# Substitutions in a minibinder against a DUF985 domain-containing protein

The target was a DUF985 domain-containing protein from Sphingomonadales.

Target sequence: MFARHKAREHRQDGGQAMDESARAIVDRLGLAPHPEGGWYRETWRAPAEPGVRTAGTAIHFLLEAGQRSHWHRVDAAEIWLWHAGAPLTLSLADSAAGPVRTVRMGGDVLAGESPQAVVPAHAWQAAAPEGGWTLVSCVVAPGFDFAGFELAPPDWAPAAG

Starting binder sequence: MKKTKEEELKELRERLKAVKDHFIERYKEMKENGATEEHLKFKVLIPKKQLVKMLKEMIELLK

In silico complex, binder last:
């Protein structure tokens, strides 16, 4: 009822099929909404003694067509690993002053797509799929904690390069 | 795929709920592990306030 009637504005079976695949992946992997946008679940957290920051964490992360990971930064390095779907534009800036640089992530290495990208600790980052859904993993080292996560204000972006 | 304004608002409200639920569970976990008031402030209260504020601002802009 919901997606089908609303998706009538799309007029495309292909677009409808990709949306259904994204929903199936979200359900299959048990993904939940992320504050930055998209869907995620933490799949691994390295063991650590109480009070010691873990060596690393990993999530599955899915962005639907038209979704984005809004500008945010993390107090640790983050590795993006492309798995399936549309190519992904990953945007980075070392500081609010910019410039913004981009990495086109995907599986077509021979066409210049990168299946892996590293965002340095404290760098601003954002991401959007190109025309469809995208499934990635994100690894954060040392491990992720929302205390080290900053979501930018709405409509905010680093200064243009 | 296009999303209606109503679908986008629903997603933002789901993200807001997920943030609140996360910090409820984080608070319980840290209390059980003997966290100090200072640790609870920096690990739970401040990041929760920041994320809730940003998500509420996104909801208001879309309305």
């Amino acid at each position: 009822m919901f997606a089908r009637h609303k998706a009538r504005e799309h007029r495309q079976d292909g677009g409808q099929a990709m949306d259904e695949s994204a929903r199936a992946i979200v359900d299959r992997l048990g993904l939940a909404p992320h504050p930055e946008g998209g869907w995620y679940r933490e799949t691994w957290r390295a063991p650590a003694e109480p009070g010691v920051r873990t060596a690393g964490t990993a999530i599955h992360f899915l962005l639907e067509a038209g979704q984005r990971s809004h500008w945010h930064r993390v107090d640790a390095a983050e590795i993006w690993l492309w798995h399936a779907g549309a190519p992904l534009t990953l945007s980075l800036a070392d500081s609010a002053a910019g410039p913004v640089r981009t990495v086109r992530m995907g599986g077509d290495v021979l066409a210049g797509e990168s299946p892996q990208a590293v965002v340095p600790a404290h760098a601003w980052q954002a991401a959007a799929p190109e025309g469809g859904w995208t499934l990635v993993s994100c690894v954060v080292a040392p491990g992720f904690d929302f205390a080290g996560f900053e979501l930018a204000p709405p409509d905010w972006a680093p200064a243009a390069g | 795929m296009k999303k209606t304004k109503e679908e986008e608002l629903k997603e933002l409200r789901e993200r807001l709920k997920a943030v609140k639920d996360h910090f409820i569970e984080r608070y319980k976990e840290m209390k059980e592990n003997g966290a100090t008031e200072e640790h609870l402030k920096f690990k739970v209260l401040i990041p929760k306030k920041q994320l809730v504020k940003m998500l509420k601002e996104m909801i208001e802009l879309l309305k």

All structures and effects on binding described here were inferred by computation, not measured.

## Met54Ile

The starting design served as the initial template, meaning the best design so far, from which a variant was made and against which it was judged. Its Met54, on helix 2, lay against target Leu151, Ala152 and Pro153. With isoleucine there, the binder was predicted to bind much more weakly and could not be placed reliably. A shorter, β-branched side chain probably could not follow this stretch as flexible methionine did.

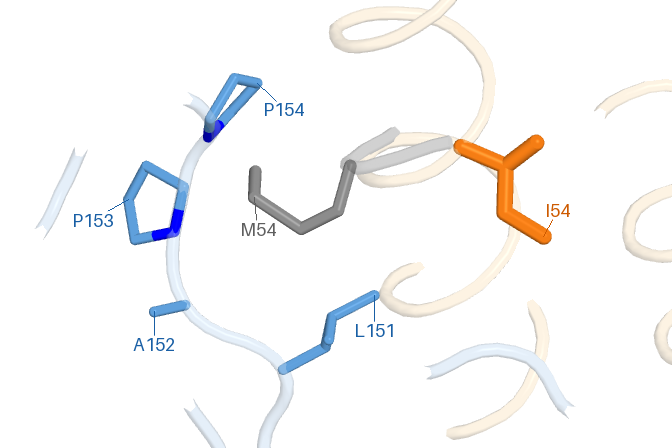
Met54Ile overlaid on the template's pose, with the old side chain gray, the new one orange, and target Leu151, Ala152, Pro153 and Pro154 blue. These views use one predicted model apiece and draw its polar contacts as dashes; the text goes by what most predictions agree on, which may be fewer bonds.

## Phe42Ile

Isoleucine replaced binder Phe42, a helix 2 residue that only grazed target Ala147. The variant was a poorer predicted binder, with an uncertain pose. So marginal a contact explained little, although β-branching may have suited the helix less well.

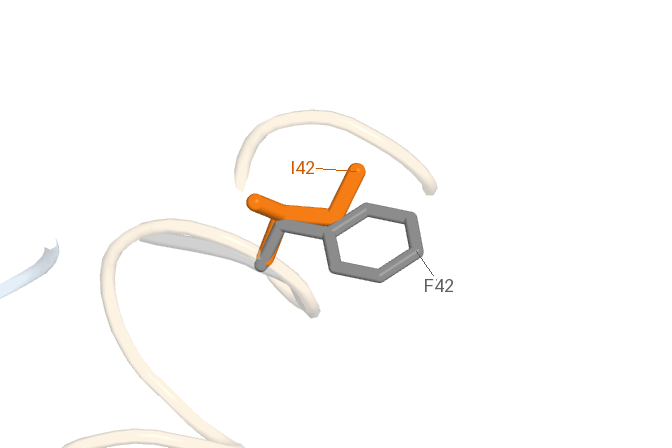
Phe42Ile on the template's pose, with no target residue near enough to draw.

## His22Glu

On binder helix 1, His22 rested against target Phe146 and was changed to glutamate. The modelled interaction became much weaker, and no dependable arrangement emerged. A carboxylate was presumably a poor substitute for a ring beside this aromatic side chain.

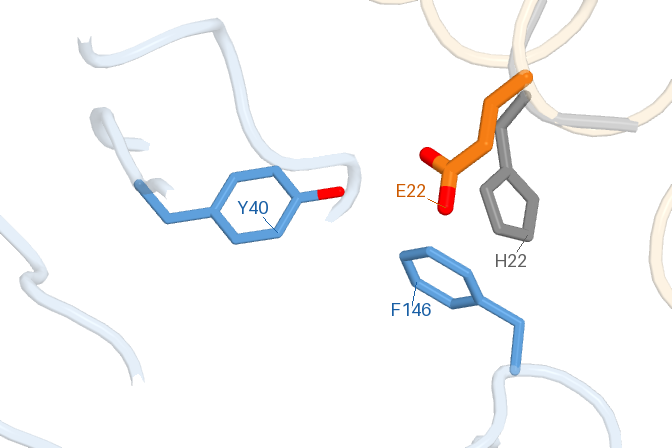
His22Glu on the template's pose, beside target Tyr40 and Phe146.

## Met58Thr

Binder Met58, on helix 2, contacted target His70, Leu151 and Pro154. Substituting threonine was expected to reduce affinity. The new contacts could not be assigned, but a small polar side chain was unlikely to span the same surface.

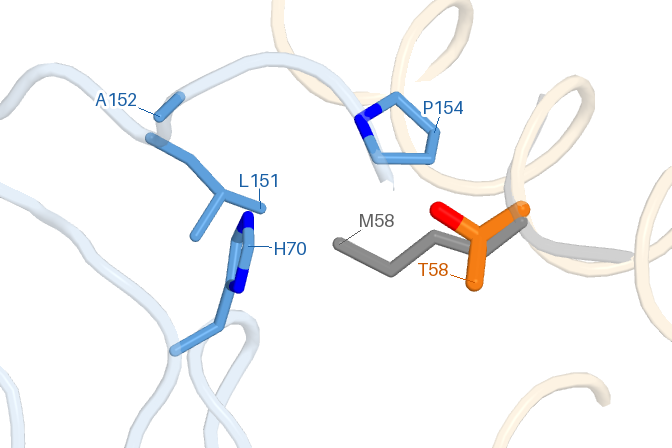
Met58Thr on the template's pose, near target His70, Leu151, Ala152 and Pro154.

## Glu6Leu

Leucine was placed early in binder helix 1, where Glu6 had no persistent contact with the target. By the model, this variant was far less likely to bind, and its position was unresolved. The contacts did not explain the result.

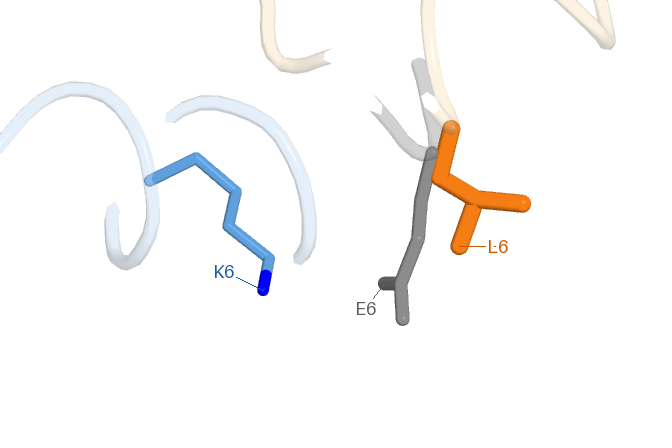
Glu6Leu on the template's pose, with the target's Lys6.

## Arg15Ser

Arg15 of binder helix 1 lay along target His34, Pro35 and Gly37 and hydrogen-bonded to the backbone of Glu36. Serine in its place gave a much poorer predicted binder, with no reliable pose. It was probably too short to supply either the packing or the hydrogen bond.

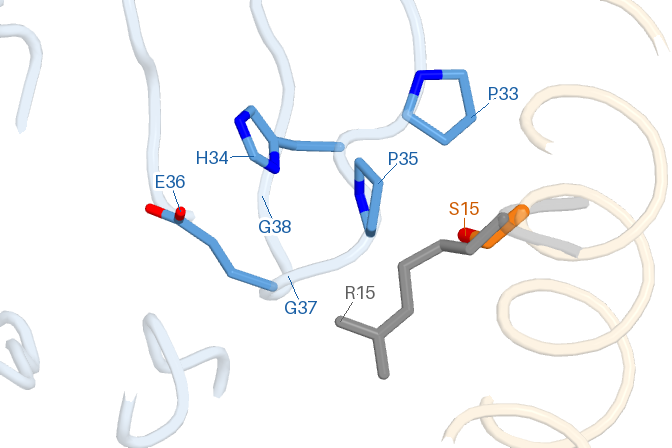
Arg15Ser on the template's pose, alongside target Pro33 through Gly38.

## Phe23Arg

Binder Phe23, which met target Phe146 from helix 1, was exchanged for arginine. Predicted affinity fell sharply, and the geometry of the complex became uncertain. The likely cost was trading an aromatic contact for a charge that prefers water.

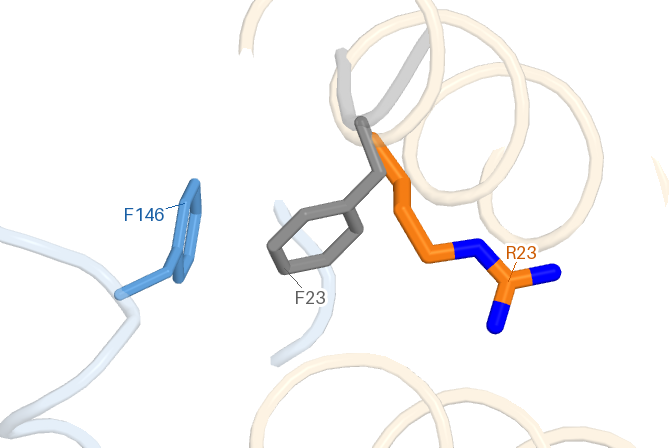
Phe23Arg on the template's pose, next to target Phe146.

## Glu14Asp

Glu14, on binder helix 1, brushed target Pro33 and was shortened to aspartate. The variant was predicted to bind far more weakly and had no trustworthy placement. That faint contact hardly accounted for the loss; aspartate's lower helix propensity may have contributed.

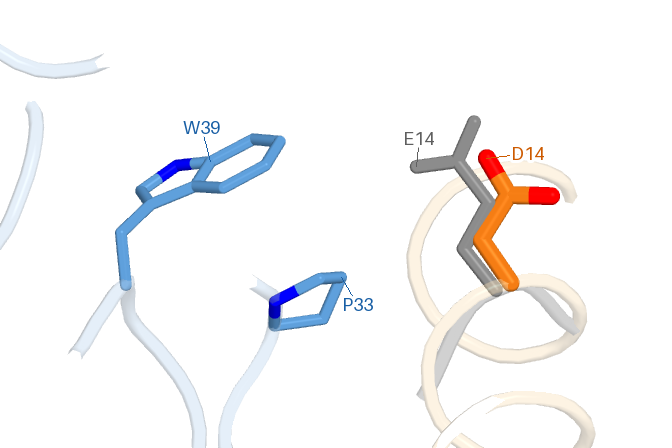
Glu14Asp on the template's pose, with target Pro33 and Trp39.

## Arg26His

Histidine replaced Arg26 of binder helix 1, which formed a salt bridge with target Asp145. The modelled interaction became much stronger, and this variant became the template. His26 made no lasting target contact, while binder Arg15 gained a hydrogen bond to the backbone of target Pro35. Removing the long arginine may have let the helix settle more favorably, though the contacts did not establish this.

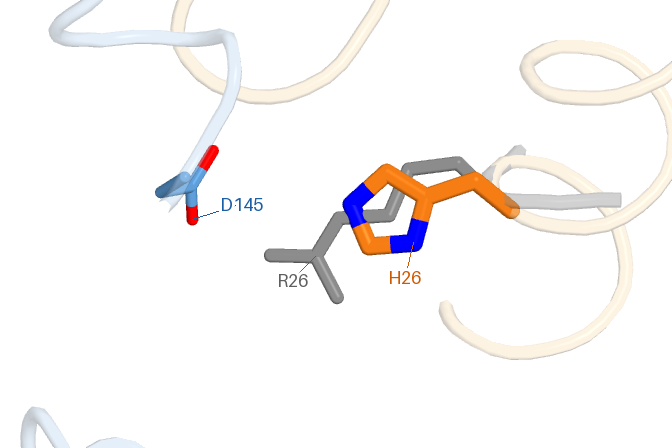
Arg26His, shown with target Asp145.

## Met54Ile, repeated

In the template now carrying His26, Met54 still lay against target Leu151, Ala152 and Pro153, and isoleucine was tried again. The variant was much less likely to bind, by the model, and its pose was undetermined. The same result in two backgrounds suggested a local need for methionine's reach or flexibility.

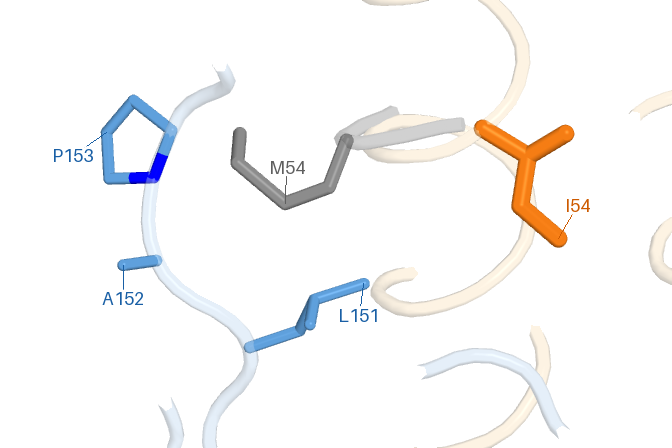
Met54Ile on the template's pose, beside target Leu151, Ala152 and Pro153.

## Lys43Tyr

Lys43, on helix 2 of the template, formed a salt bridge with target Asp145. Changing it to tyrosine was expected to reduce affinity greatly, and no credible complex resulted. Neutral tyrosine could not preserve the charge pair, which perhaps mattered more with binder Arg26 gone.

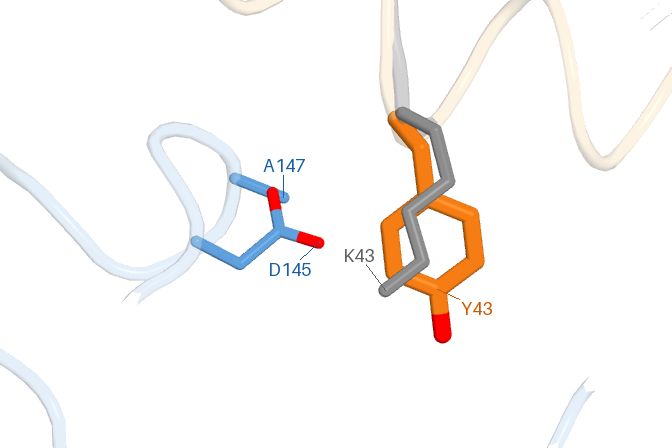
Lys43Tyr on the template's pose, near target Asp145 and Ala147.

## His22Met

Methionine was substituted for binder His22, the helix 1 residue resting on target Phe146. This made a far poorer predicted binder. Met22 still touched Phe146, and binder Glu7 gained a contact with target Gln16, so contacts alone did not explain the decline. Together with the glutamate variant, it suggested that histidine's flat ring mattered.

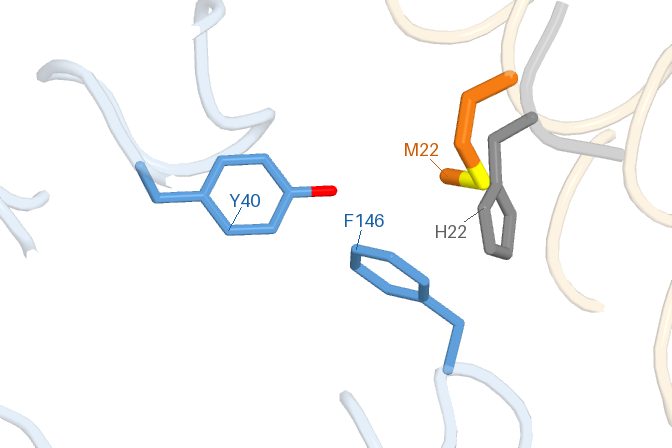
His22Met, shown with target Tyr40 and Phe146.

## Arg15Lys

In this template, binder Arg15 hydrogen-bonded to the backbone of target His34 and Pro35 and touched Gly37. With lysine there, the modelled interaction weakened greatly and the pose became unreliable. As with serine, the probable loss was the guanidinium group, whose broad array of hydrogen-bond donors a positive charge alone does not reproduce.

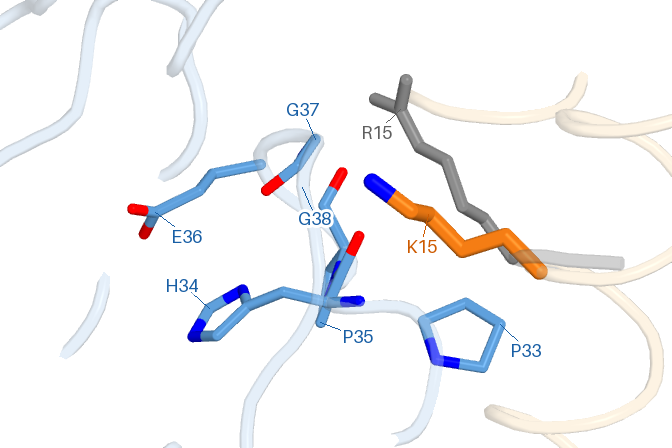
Arg15Lys on the template's pose, alongside target Pro33 through Gly38.

## Met58Tyr

Binder Met58, nestled among target His70, Leu151 and Pro154, was changed to tyrosine. The variant was predicted to bind much more weakly, and its contacts could not be defined. If threonine had been too small, tyrosine was plausibly too bulky and rigid.

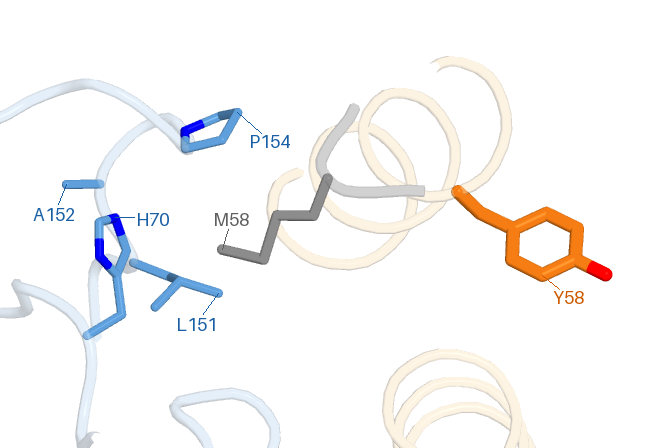
Met58Tyr on the template's pose, near target His70, Leu151, Ala152 and Pro154.

## Glu11Leu

Glu11 of binder helix 1 both lay against and hydrogen-bonded to target Gln67. Leucine here made binding far less likely, by the model, and left the binder without a clear position. Its hydrocarbon side chain could not hydrogen-bond to the glutamine amide, which may explain the loss.

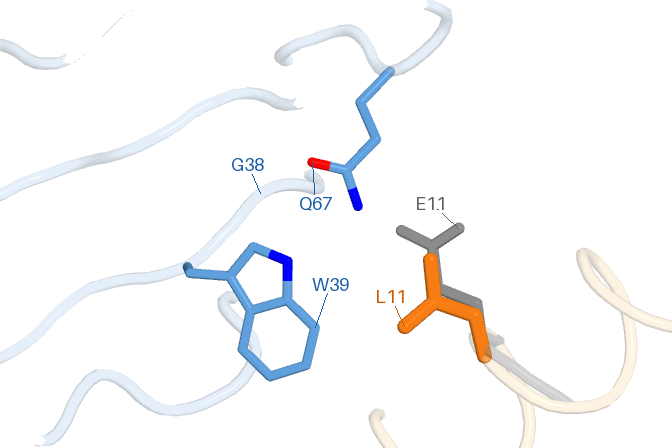
Glu11Leu on the template's pose, with target Gly38, Trp39 and Gln67.

## Met1Gln

Glutamine replaced Met1, which contacted target Ala65 from the binder's N-terminal loop. The result was a much poorer predicted binder of uncertain orientation. A small hydrophobic contact may have been lost, though that seemed insufficient for so large an effect.

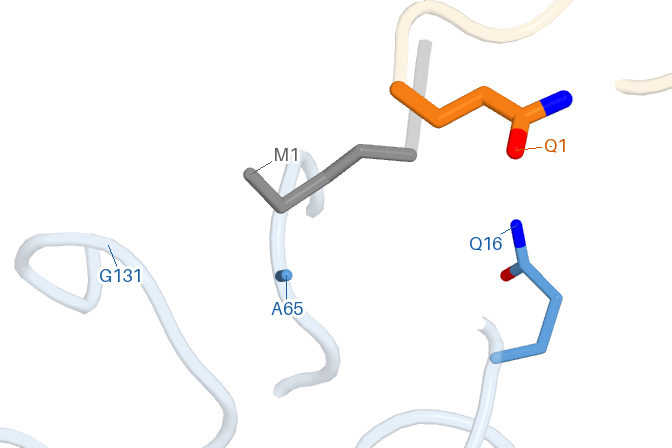
Met1Gln on the template's pose, with target Gln16, Ala65 and Gly131.

## Leu55Ile

Binder Leu55, on helix 2, made only glancing contact with target Pro35. Its isomer isoleucine was expected to reduce affinity substantially, and yielded no dependable pose. Since size and hydrophobicity were conserved, branching nearer the backbone may have disturbed the helix or its packing.

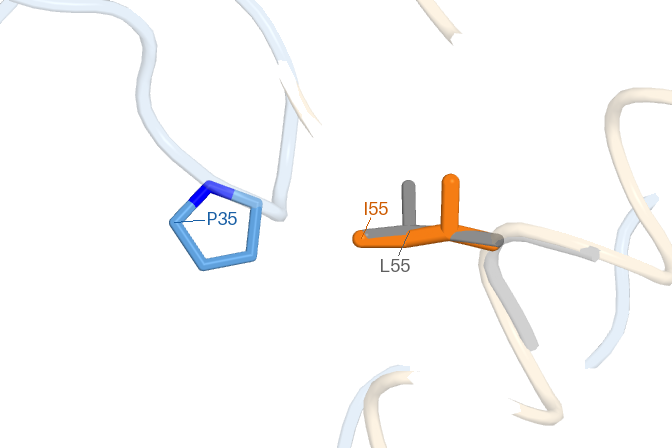
Leu55Ile on the template's pose, near target Pro35.

## Leu55Val

The same binder leucine, at the fringe of target Pro35, was next changed to valine. The modelled interaction became far weaker, with the placement unresolved. Valine shares isoleucine's β-branch, supporting the inference that shape mattered here beyond hydrophobicity.

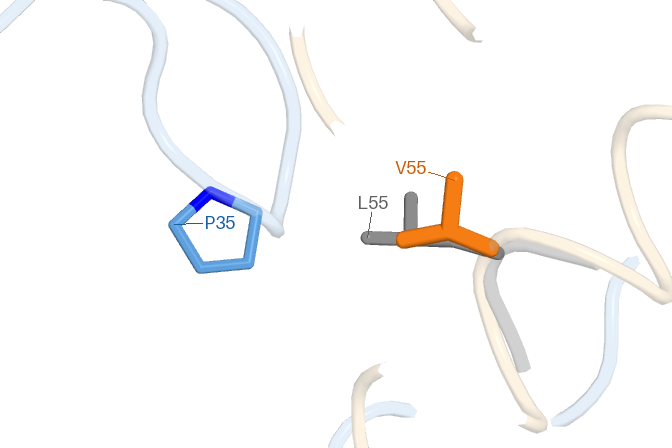
Leu55Val on the template's pose, near target Pro35.

## Phe42Lys

Lysine was substituted for binder Phe42, which still only grazed target Ala147. The variant was predicted to bind more tightly and became the template. Lys42 likewise scarcely reached Ala147, so no new contact explained the gain. A charged, helix-favoring residue may have suited this peripheral site better than either phenylalanine or β-branched isoleucine.

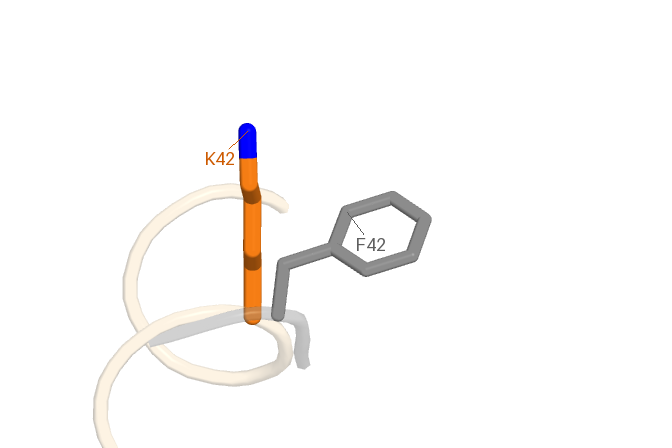
Phe42Lys, with no target residue near enough to draw.

## The resulting design and the target's preferences

The best design overall was Arg26His/Phe42Lys, a far better predicted binder than the starting design, with a confidently modelled interface.

Final binder sequence: MKKTKEEELKELRERLKAVKDHFIEHYKEMKENGATEEHLKKKVLIPKKQLVKMLKEMIELLK

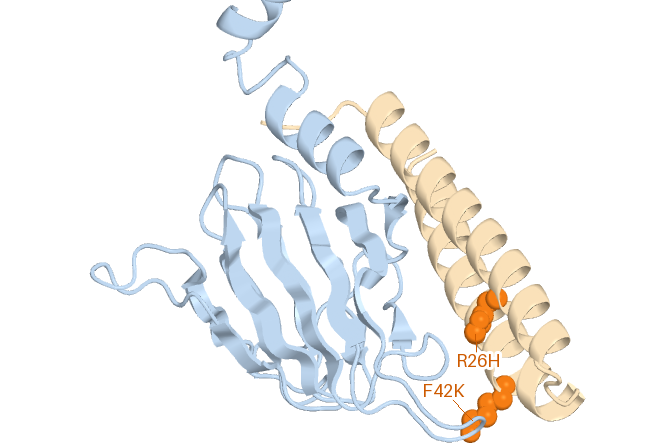
The whole final complex, with the target pale blue, the binder pale orange and the Arg26His/Phe42Lys side chains as orange spheres.

On binder helix 1, the predictions favored glutamate at position 11 to hydrogen-bond with target Gln67, arginine at 15 to reach the backbone of target Pro35, and the rings of His22 and Phe23 against target Phe146. Binder Ala18 and Val19 covered target Pro33 and Pro35, respectively, but were never varied.

On helix 2, they favored flexible methionines at 54 and 58 along target Leu151 to Pro154, leucine at 55, which touched target Leu151 in the final model, and lysine at 43 opposite target Asp145. Binder Leu51 sat among target Pro35, Phe146, Phe149 and Leu151, and binder Pro47, Gln50, Glu57 and Leu61 completed the interface, although none of these was tested.

The predictions disfavored β-branched residues at binder positions 42, 54 and 55, loss of the rings at 22 and 23, and a much smaller or bulkier residue at 58. Even the conservative Arg15Lys and Glu14Asp, and the outlying Met1Gln and Glu6Leu, were costly in the model. What the predictions favored was an intact set of central contacts, with histidine at 26 and lysine at 42 on its margin.